The starting design is a nanobody modelled against a plasmid stabilization system protein from Methanobacteriaceae. Its CDR3 runs alongside a target strand, while CDR2 rests on that strand and the neighbouring helices.

Target sequence: MINMELEFKHSALKQLKSYKKKNPIAYKIIREQLGEVVKNPEDIRYKKVKRYPKYKRARKGNYRICFKVVDNCIYIGRIENRSKAYN

Starting nanobody: DVQLVESGGGLVQPGGSLRLSCAASGRTSSIGAMGWFRQAPGKEREFIGAIRLSLDIIYYALSEKGRFTISRDNSKNTLYLQMNSLRPEDTAVYYCAASTVDYSIRRKDFAYWGQGTLVTVSS

Computed backbone of the complex, before any changes:
Amino acid sequence: MINMELEFKHSALKQLKSYKKKNPIAYKIIREQLGEVVKNPEDIRYKKVKRYPKYKRARKGNYRICFKVVDNCIYIGRIENRSKAYN
Amino acid sequence: DVQLVESGGGLVQPGGSLRLSCAASGRTSSIGAMGWFRQAPGKEREFIGAIRLSLDIIYYALSEKGRFTISRDNSKNTLYLQMNSLRPEDTAVYYCAASTVDYSIRRKDFAYWGQGTLVTVSS
């Protein structure tokens, strides 16, 4: 049985640590979403990123996780918050 | 260095439950991730799942989702594996492992290993 591995881009890791320290409510949402991504990264609900088609977005509420799967590794590239600009 | 000691293994009937524990000691501040593996007789060692400690991110590689749950005691450097609805094919030696690599959860990055605890599920 082939197991997928998990890796974080340095900047994404910094984002996660910052959310955990400064906005624990947002961090809880992001962590739950990340858990779903790592459980099933090939879920058809994840849409490709137009400008970077190897990447997909997992969306939950106002937060999106940009990730890709390469060589049996889930690579977490960025965390996005779409709604901050409108509130 | 880091020492890991598993406990909680034993004989259980099919459909039963067991909770395995893994106590970490030594240079535990250097641990970035802890995880569980198992090895059934005649088979290769299988990754079950892991937790990134600083972020509390849990990752499961085992396809039988929902029967096994990883958790930890934040104050005691103890990792748990709760196993429910056990089946004879879950019979294996279960290993706790630790990694000091903080940016990934990769099998090759697990450098510290316990001696294992035997789980036997007998029909």

Numbering is sequential along each chain and follows no antibody scheme. Binder Tyr103 and Ile105 pair their backbones with target Phe8 and Leu6, and binder Arg106 forms a salt bridge with target Glu7. In CDR2, Leu55, Ile57 and Tyr59 cover a largely hydrophobic surface. All structures and effects come from computation, not experiment. Mutations are made in the binder, each time on the best design so far, called the template.

Per the model, p.Ser104Phe probably impairs recognition of the target. Ser104 in CDR3 lies against target Glu7, whereas the variant has no reliable placement. A ring may be too bulky between the backbone-paired residues.

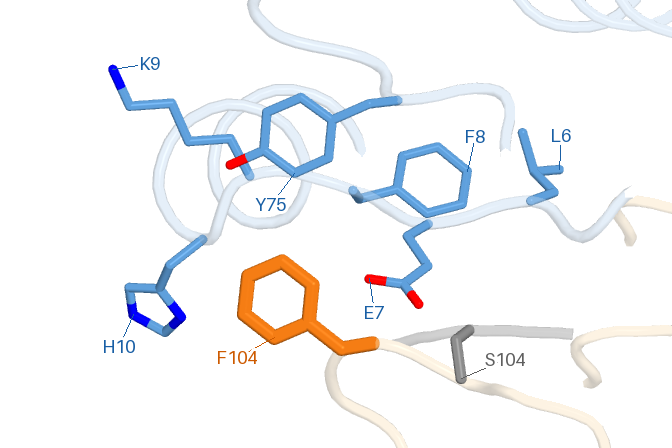
The p.Ser104Phe site near target Glu7 and Phe8, with the old side chain gray, the new one orange and target residues blue. Here and below, any dashes link polar atoms that lie close in one sampled model; the description keeps to bonds found in a majority of the models.

The predicted annotation for p.Ile105Tyr is affinity-neutral. Ile105 meets target Leu6 through packing and a backbone hydrogen bond. That bond needs no particular side chain, which may explain the tolerance, but the variant's pose is uncertain. Isoleucine stays.

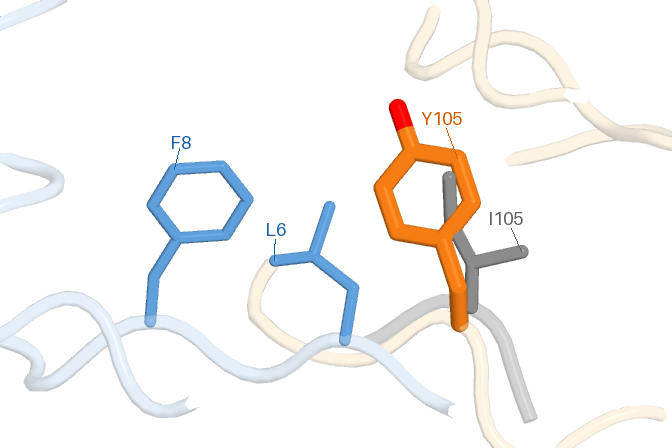
The p.Ile105Tyr site beside target Leu6 and Phe8.

Scoring p.Ser104Ala, p.Asp109Asn and p.Ala111Val together suggests better binding. Alanine rests against target Glu7 as serine does, and the other two CDR3 positions make no steady contact before or after. The contacts do not explain the gain, and all three mutations enter the template.

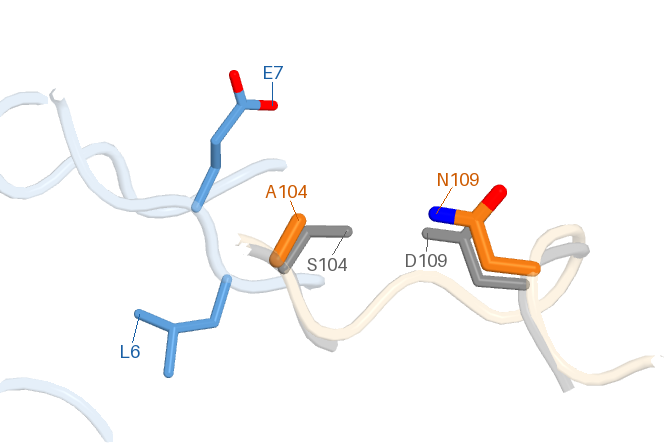
The p.Ser104Ala and p.Asp109Asn sites with target Leu6 and Glu7.

The computed outcome of p.Arg107Lys for target engagement is essentially no change. Lysine keeps the backbone hydrogen bond to target Glu5 but loses arginine's salt bridge there and its hydrogen bond to target Asn3. These seem dispensable here, though the template keeps arginine.

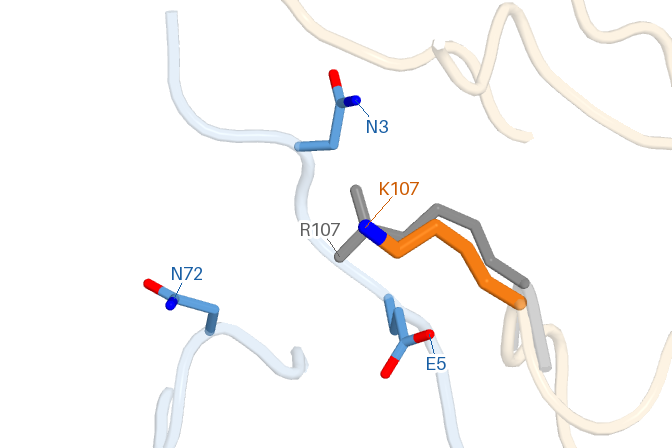
The p.Arg107Lys site near target Asn3 and Glu5.

The design with p.Leu55Ala and p.Tyr103Met is predicted to bind far worse. In the template, Leu55 lies against target Leu16, Lys17 and Tyr27, and Tyr103 against target Glu7. The variant finds no dependable pose; lost packing is plausible, but neither mutation can be singled out.

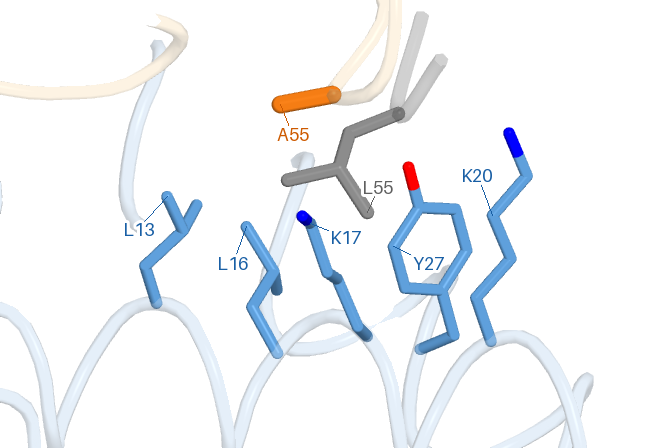
The p.Leu55Ala site among target Leu16, Lys17 and Tyr27.

Modelled binding with p.Ala104Tyr and p.Arg106His worsens. Ala104 touches target Glu7, and Arg106 forms salt bridges with target Glu5 and Glu7. The new arrangement is unresolved, but both crowding by tyrosine and the loss of positive charge could contribute.

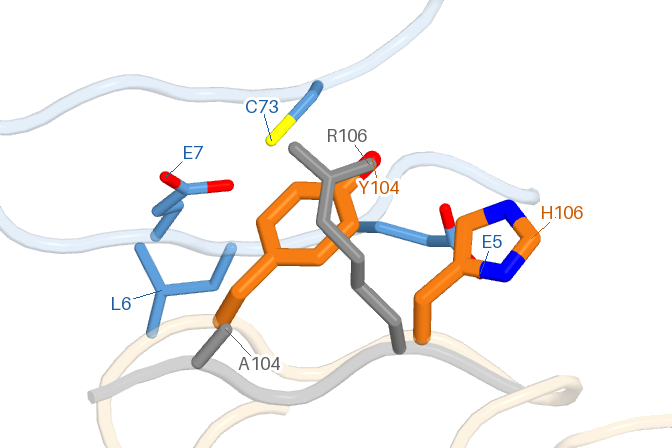
The p.Ala104Tyr and p.Arg106His mutations laid onto the template's pose, near target Glu5 and Glu7.

Per the model, p.Leu55Tyr with p.Tyr59Arg probably impairs recognition severely. Leu55 normally meets the target helices, and Tyr59 covers target Met4 and Val38. No trustworthy pose emerges, perhaps because added bulk and charge suit this surface poorly.

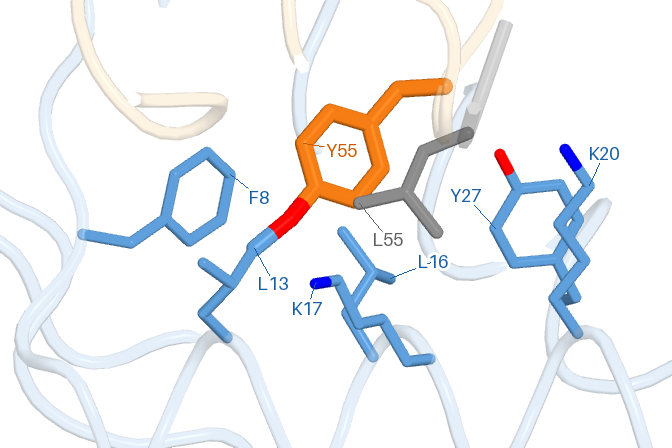
The p.Leu55Tyr site among target Leu13, Leu16 and Tyr27.

The reversion p.Ala104Ser is predicted to be affinity-reducing. Alanine's contact with target Glu7 gives way to an uncertain placement. Because binder Asn109 and Val111 remain, this design isolates a benefit of alanine, whose small nonpolar side chain may fit better than a hydroxyl-bearing one.

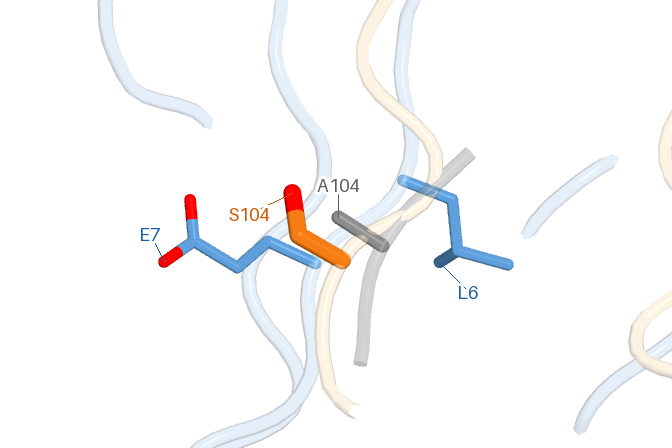
The p.Ala104Ser site beside target Leu6 and Glu7.

Scoring p.Asp102Phe suggests roughly unchanged binding. This CDR3 position exchanges a salt bridge with target Lys17 for a glancing contact with target Leu13. Either the bridge matters little or the changes offset each other, and aspartate is retained.

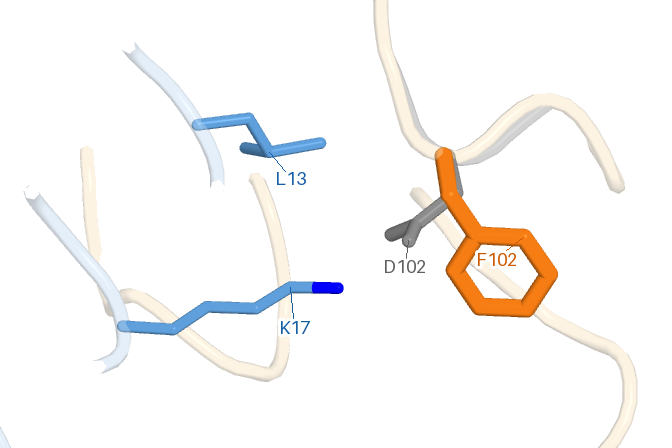
The p.Asp102Phe site near target Leu13 and Lys17.

The computed outcome of p.Arg52Ser is a large improvement in engagement. Arg52 in CDR2 holds a positive charge close to target Lys17, whereas serine makes no persistent contact, so relief of repulsion is the likely cause. Binder Leu55 also shifts its packing from target Tyr27 to Phe8 and Leu13. This design becomes the template.

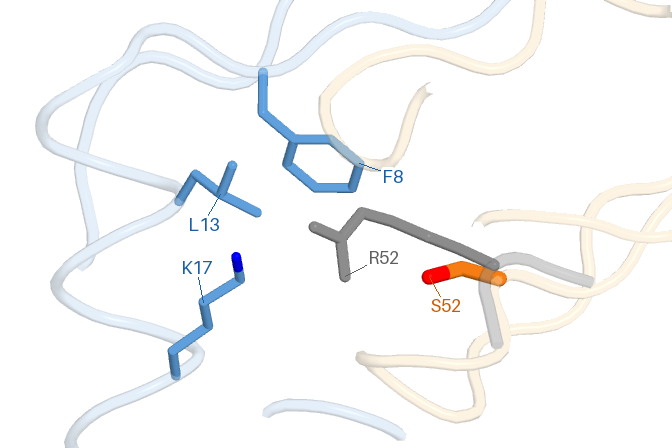
The p.Arg52Ser site with target Phe8, Leu13 and Lys17.

The p.Arg106His variant is expected to bind worse. Arginine forms salt bridges with target Glu5 and Glu7 and reaches target Cys73, while histidine only touches and hydrogen-bonds to Glu5. A shorter, mostly neutral side chain apparently serves this acidic pair less well.

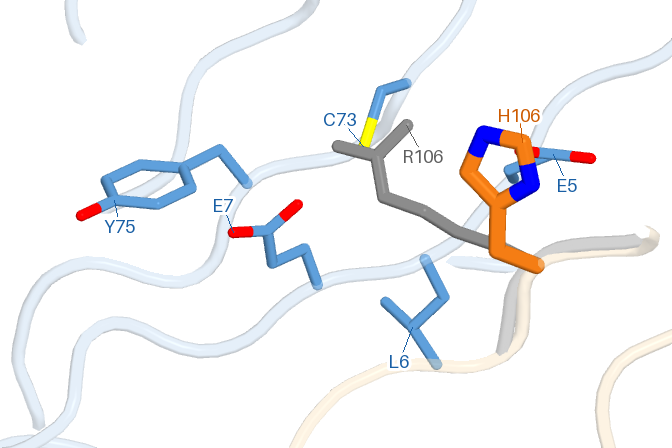
The p.Arg106His site near target Glu5, Glu7 and Cys73.

Predicted binding with p.Ile57Phe and p.Tyr59Phe improves. Where Ile57 touches only target Leu34, Phe57 also reaches Leu6, Arg31, Gly35 and Val38. Phe59 gives up the hydrogen bond to the target Met4 backbone but keeps its packing and adds target Glu5. Broader packing seems to outweigh both that loss and the loss of binder Ser54's bond to target Lys20. The pair is carried forward, with their separate contributions unknown.

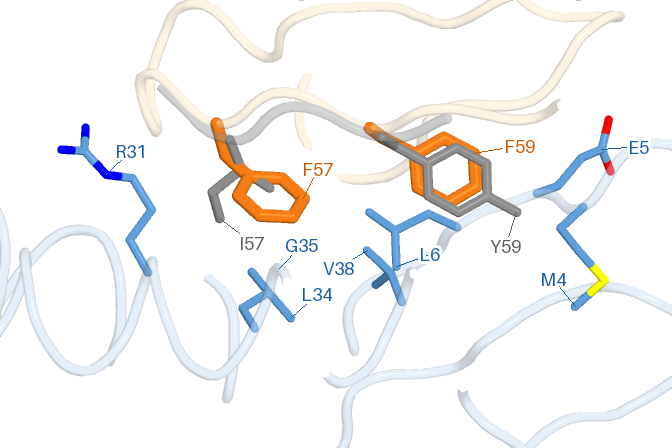
The p.Ile57Phe and p.Tyr59Phe sites with target Met4, Leu6, Leu34 and Val38.

Per the model, combining p.Leu55Pro, p.Phe57Leu and p.Arg106Leu probably impairs recognition greatly. The original residues supply hydrophobic packing and the salt bridges to target Glu5 and Glu7. The variant cannot be placed reliably, but proline may distort CDR2, and leucine offers neither a ring nor a charge.

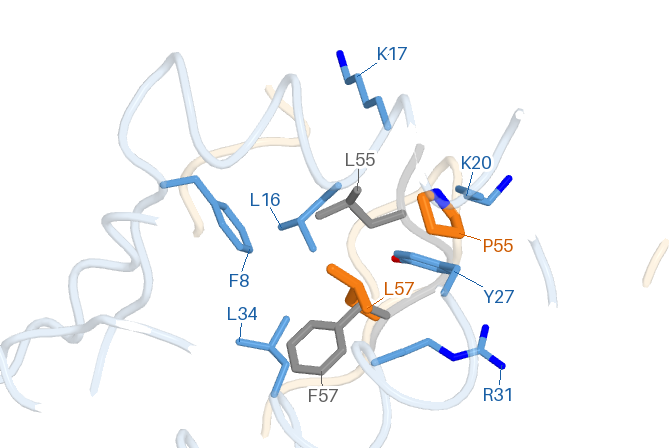
The p.Leu55Pro and p.Phe57Leu mutations laid onto the template's pose, near target Leu16, Tyr27 and Leu34.

The computed annotation for p.Phe57Ser, p.Asp102Val and p.Arg106His is strongly affinity-reducing. Together they remove the ring lying on target Leu34 and the charged partners of target Lys17, Glu5 and Glu7. With no settled pose, the loss cannot be apportioned, although histidine is already unfavourable alone.

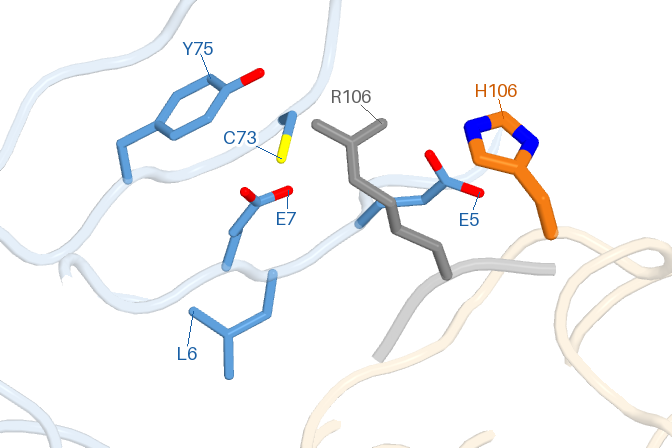
The p.Arg106His mutation laid onto the template's pose, near target Glu5, Glu7 and Tyr75.

Scoring p.Phe57Ile, p.Arg106Ile and p.Arg107Val suggests poorer binding. Ile57 retains only target Arg31 and Leu34. Both arginines' salt bridges disappear, although Val107 keeps its backbone bond to target Glu5. Reduced packing and lost charge pairing may each contribute.

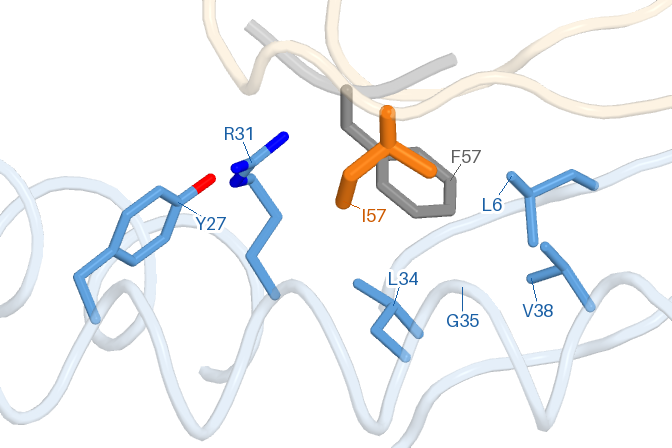
The p.Phe57Ile site near target Arg31, Leu34 and Val38.

The modelled outcome of p.Phe59Ile with p.Arg106Thr is a loss of engagement. Ile59 keeps target Val38 but no longer covers Met4, Glu5 or Leu6. Thr106 touches target Glu5 without forming salt bridges, and binder Arg107 loses its bridge too, so either mutation could be responsible.

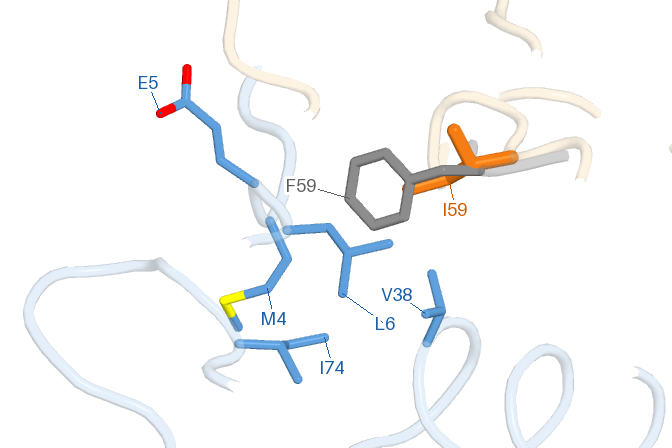
The p.Phe59Ile site among target Met4, Leu6 and Val38.

The design with p.Phe57Arg and p.Tyr103Leu is predicted to bind far worse. Phe57 occupies a mostly nonpolar patch beside target Arg31, where another positive charge is probably unwelcome. Leucine could in principle preserve Tyr103's backbone bond to target Phe8, but the pose is too uncertain to tell.

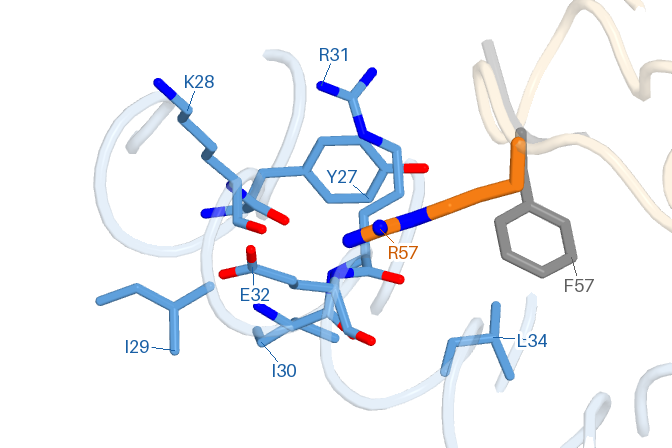
The p.Phe57Arg mutation laid onto the template's pose, near target Arg31 and Leu34.

Computed binding with p.Leu55Phe, p.Tyr103Ile and p.Ala104Gly worsens sharply. Phe55 leaves target Phe8 and adds packing against Lys17 and Tyr27. Ile103 touches target Leu13 but loses the backbone bond to Phe8, and Gly104 gives up target Glu7, merely grazing the strand. Loosened strand pairing is one possible explanation.

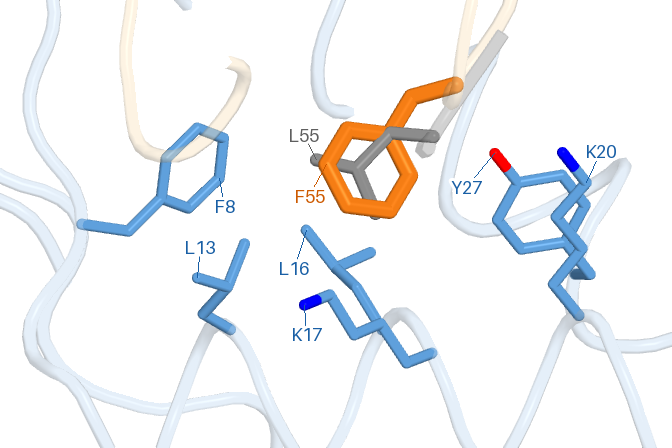
The p.Leu55Phe site among target Phe8, Leu13, Lys17 and Tyr27.

Per the model, p.Phe57Ile with p.Ala104Ser probably impairs recognition. Isoleucine gains target Phe8 but loses Leu6, Gly35 and Val38, while serine only brushes target Leu6 and Glu7. Binder Asp56 also trades its bonds with target Arg31 for a salt bridge with Lys20. Since serine is unfavourable alone, the cost of removing the ring remains unclear.

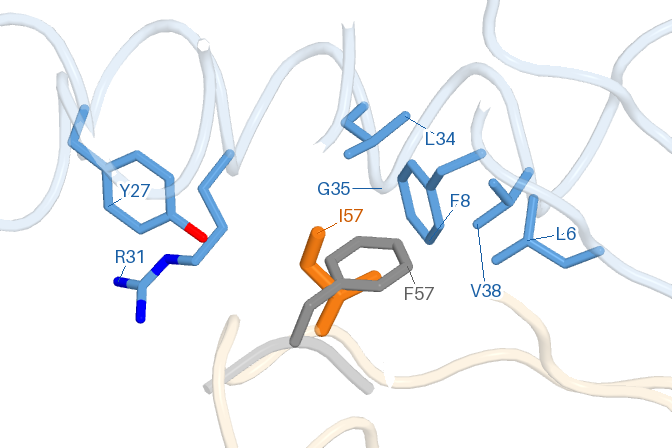
The p.Phe57Ile site with target Phe8, Arg31 and Leu34.

The best design overall carries p.Arg52Ser, p.Ile57Phe, p.Tyr59Phe, p.Ser104Ala, p.Asp109Asn and p.Ala111Val. It is predicted to bind far better than the starting nanobody, and its interface is modelled with confidence.

Final nanobody: DVQLVESGGGLVQPGGSLRLSCAASGRTSSIGAMGWFRQAPGKEREFIGAISLSLDFIFYALSEKGRFTISRDNSKNTLYLQMNSLRPEDTAVYYCAASTVDYAIRRKNFVYWGQGTLVTVSS

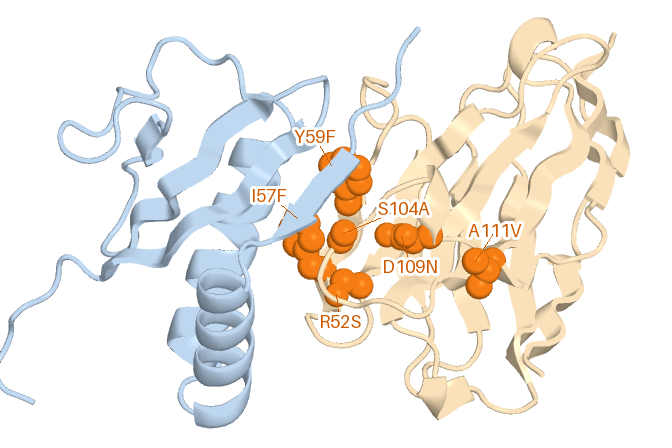
The whole final complex, with the target pale blue, the binder pale orange and side chains that differ from the start as orange spheres.

Against this target, the predictions favour a binder that joins hydrophobic packing in CDR2 to strand pairing in CDR3. Leucine at binder position 55 covers target Phe8, Leu13 and Leu16, and phenylalanines at 57 and 59, supported as a pair, cover the surface around target Leu6, Leu34 and Val38. Binder positions 103 and 105 supply backbone bonds, with alanine preferred between them, and position 106 favours arginine opposite target Glu5 and Glu7. Binder positions 102, 105 and 107 each tolerate the one substitution tested alone.

The predictions disfavour arginine at binder position 52, near target Lys17, along with serine or a bulky ring at 104 and loss of the charge at 106. Combined mutations also argue, less directly, against replacing binder Leu55 or Tyr103 and against smaller or charged side chains at 57 and 59.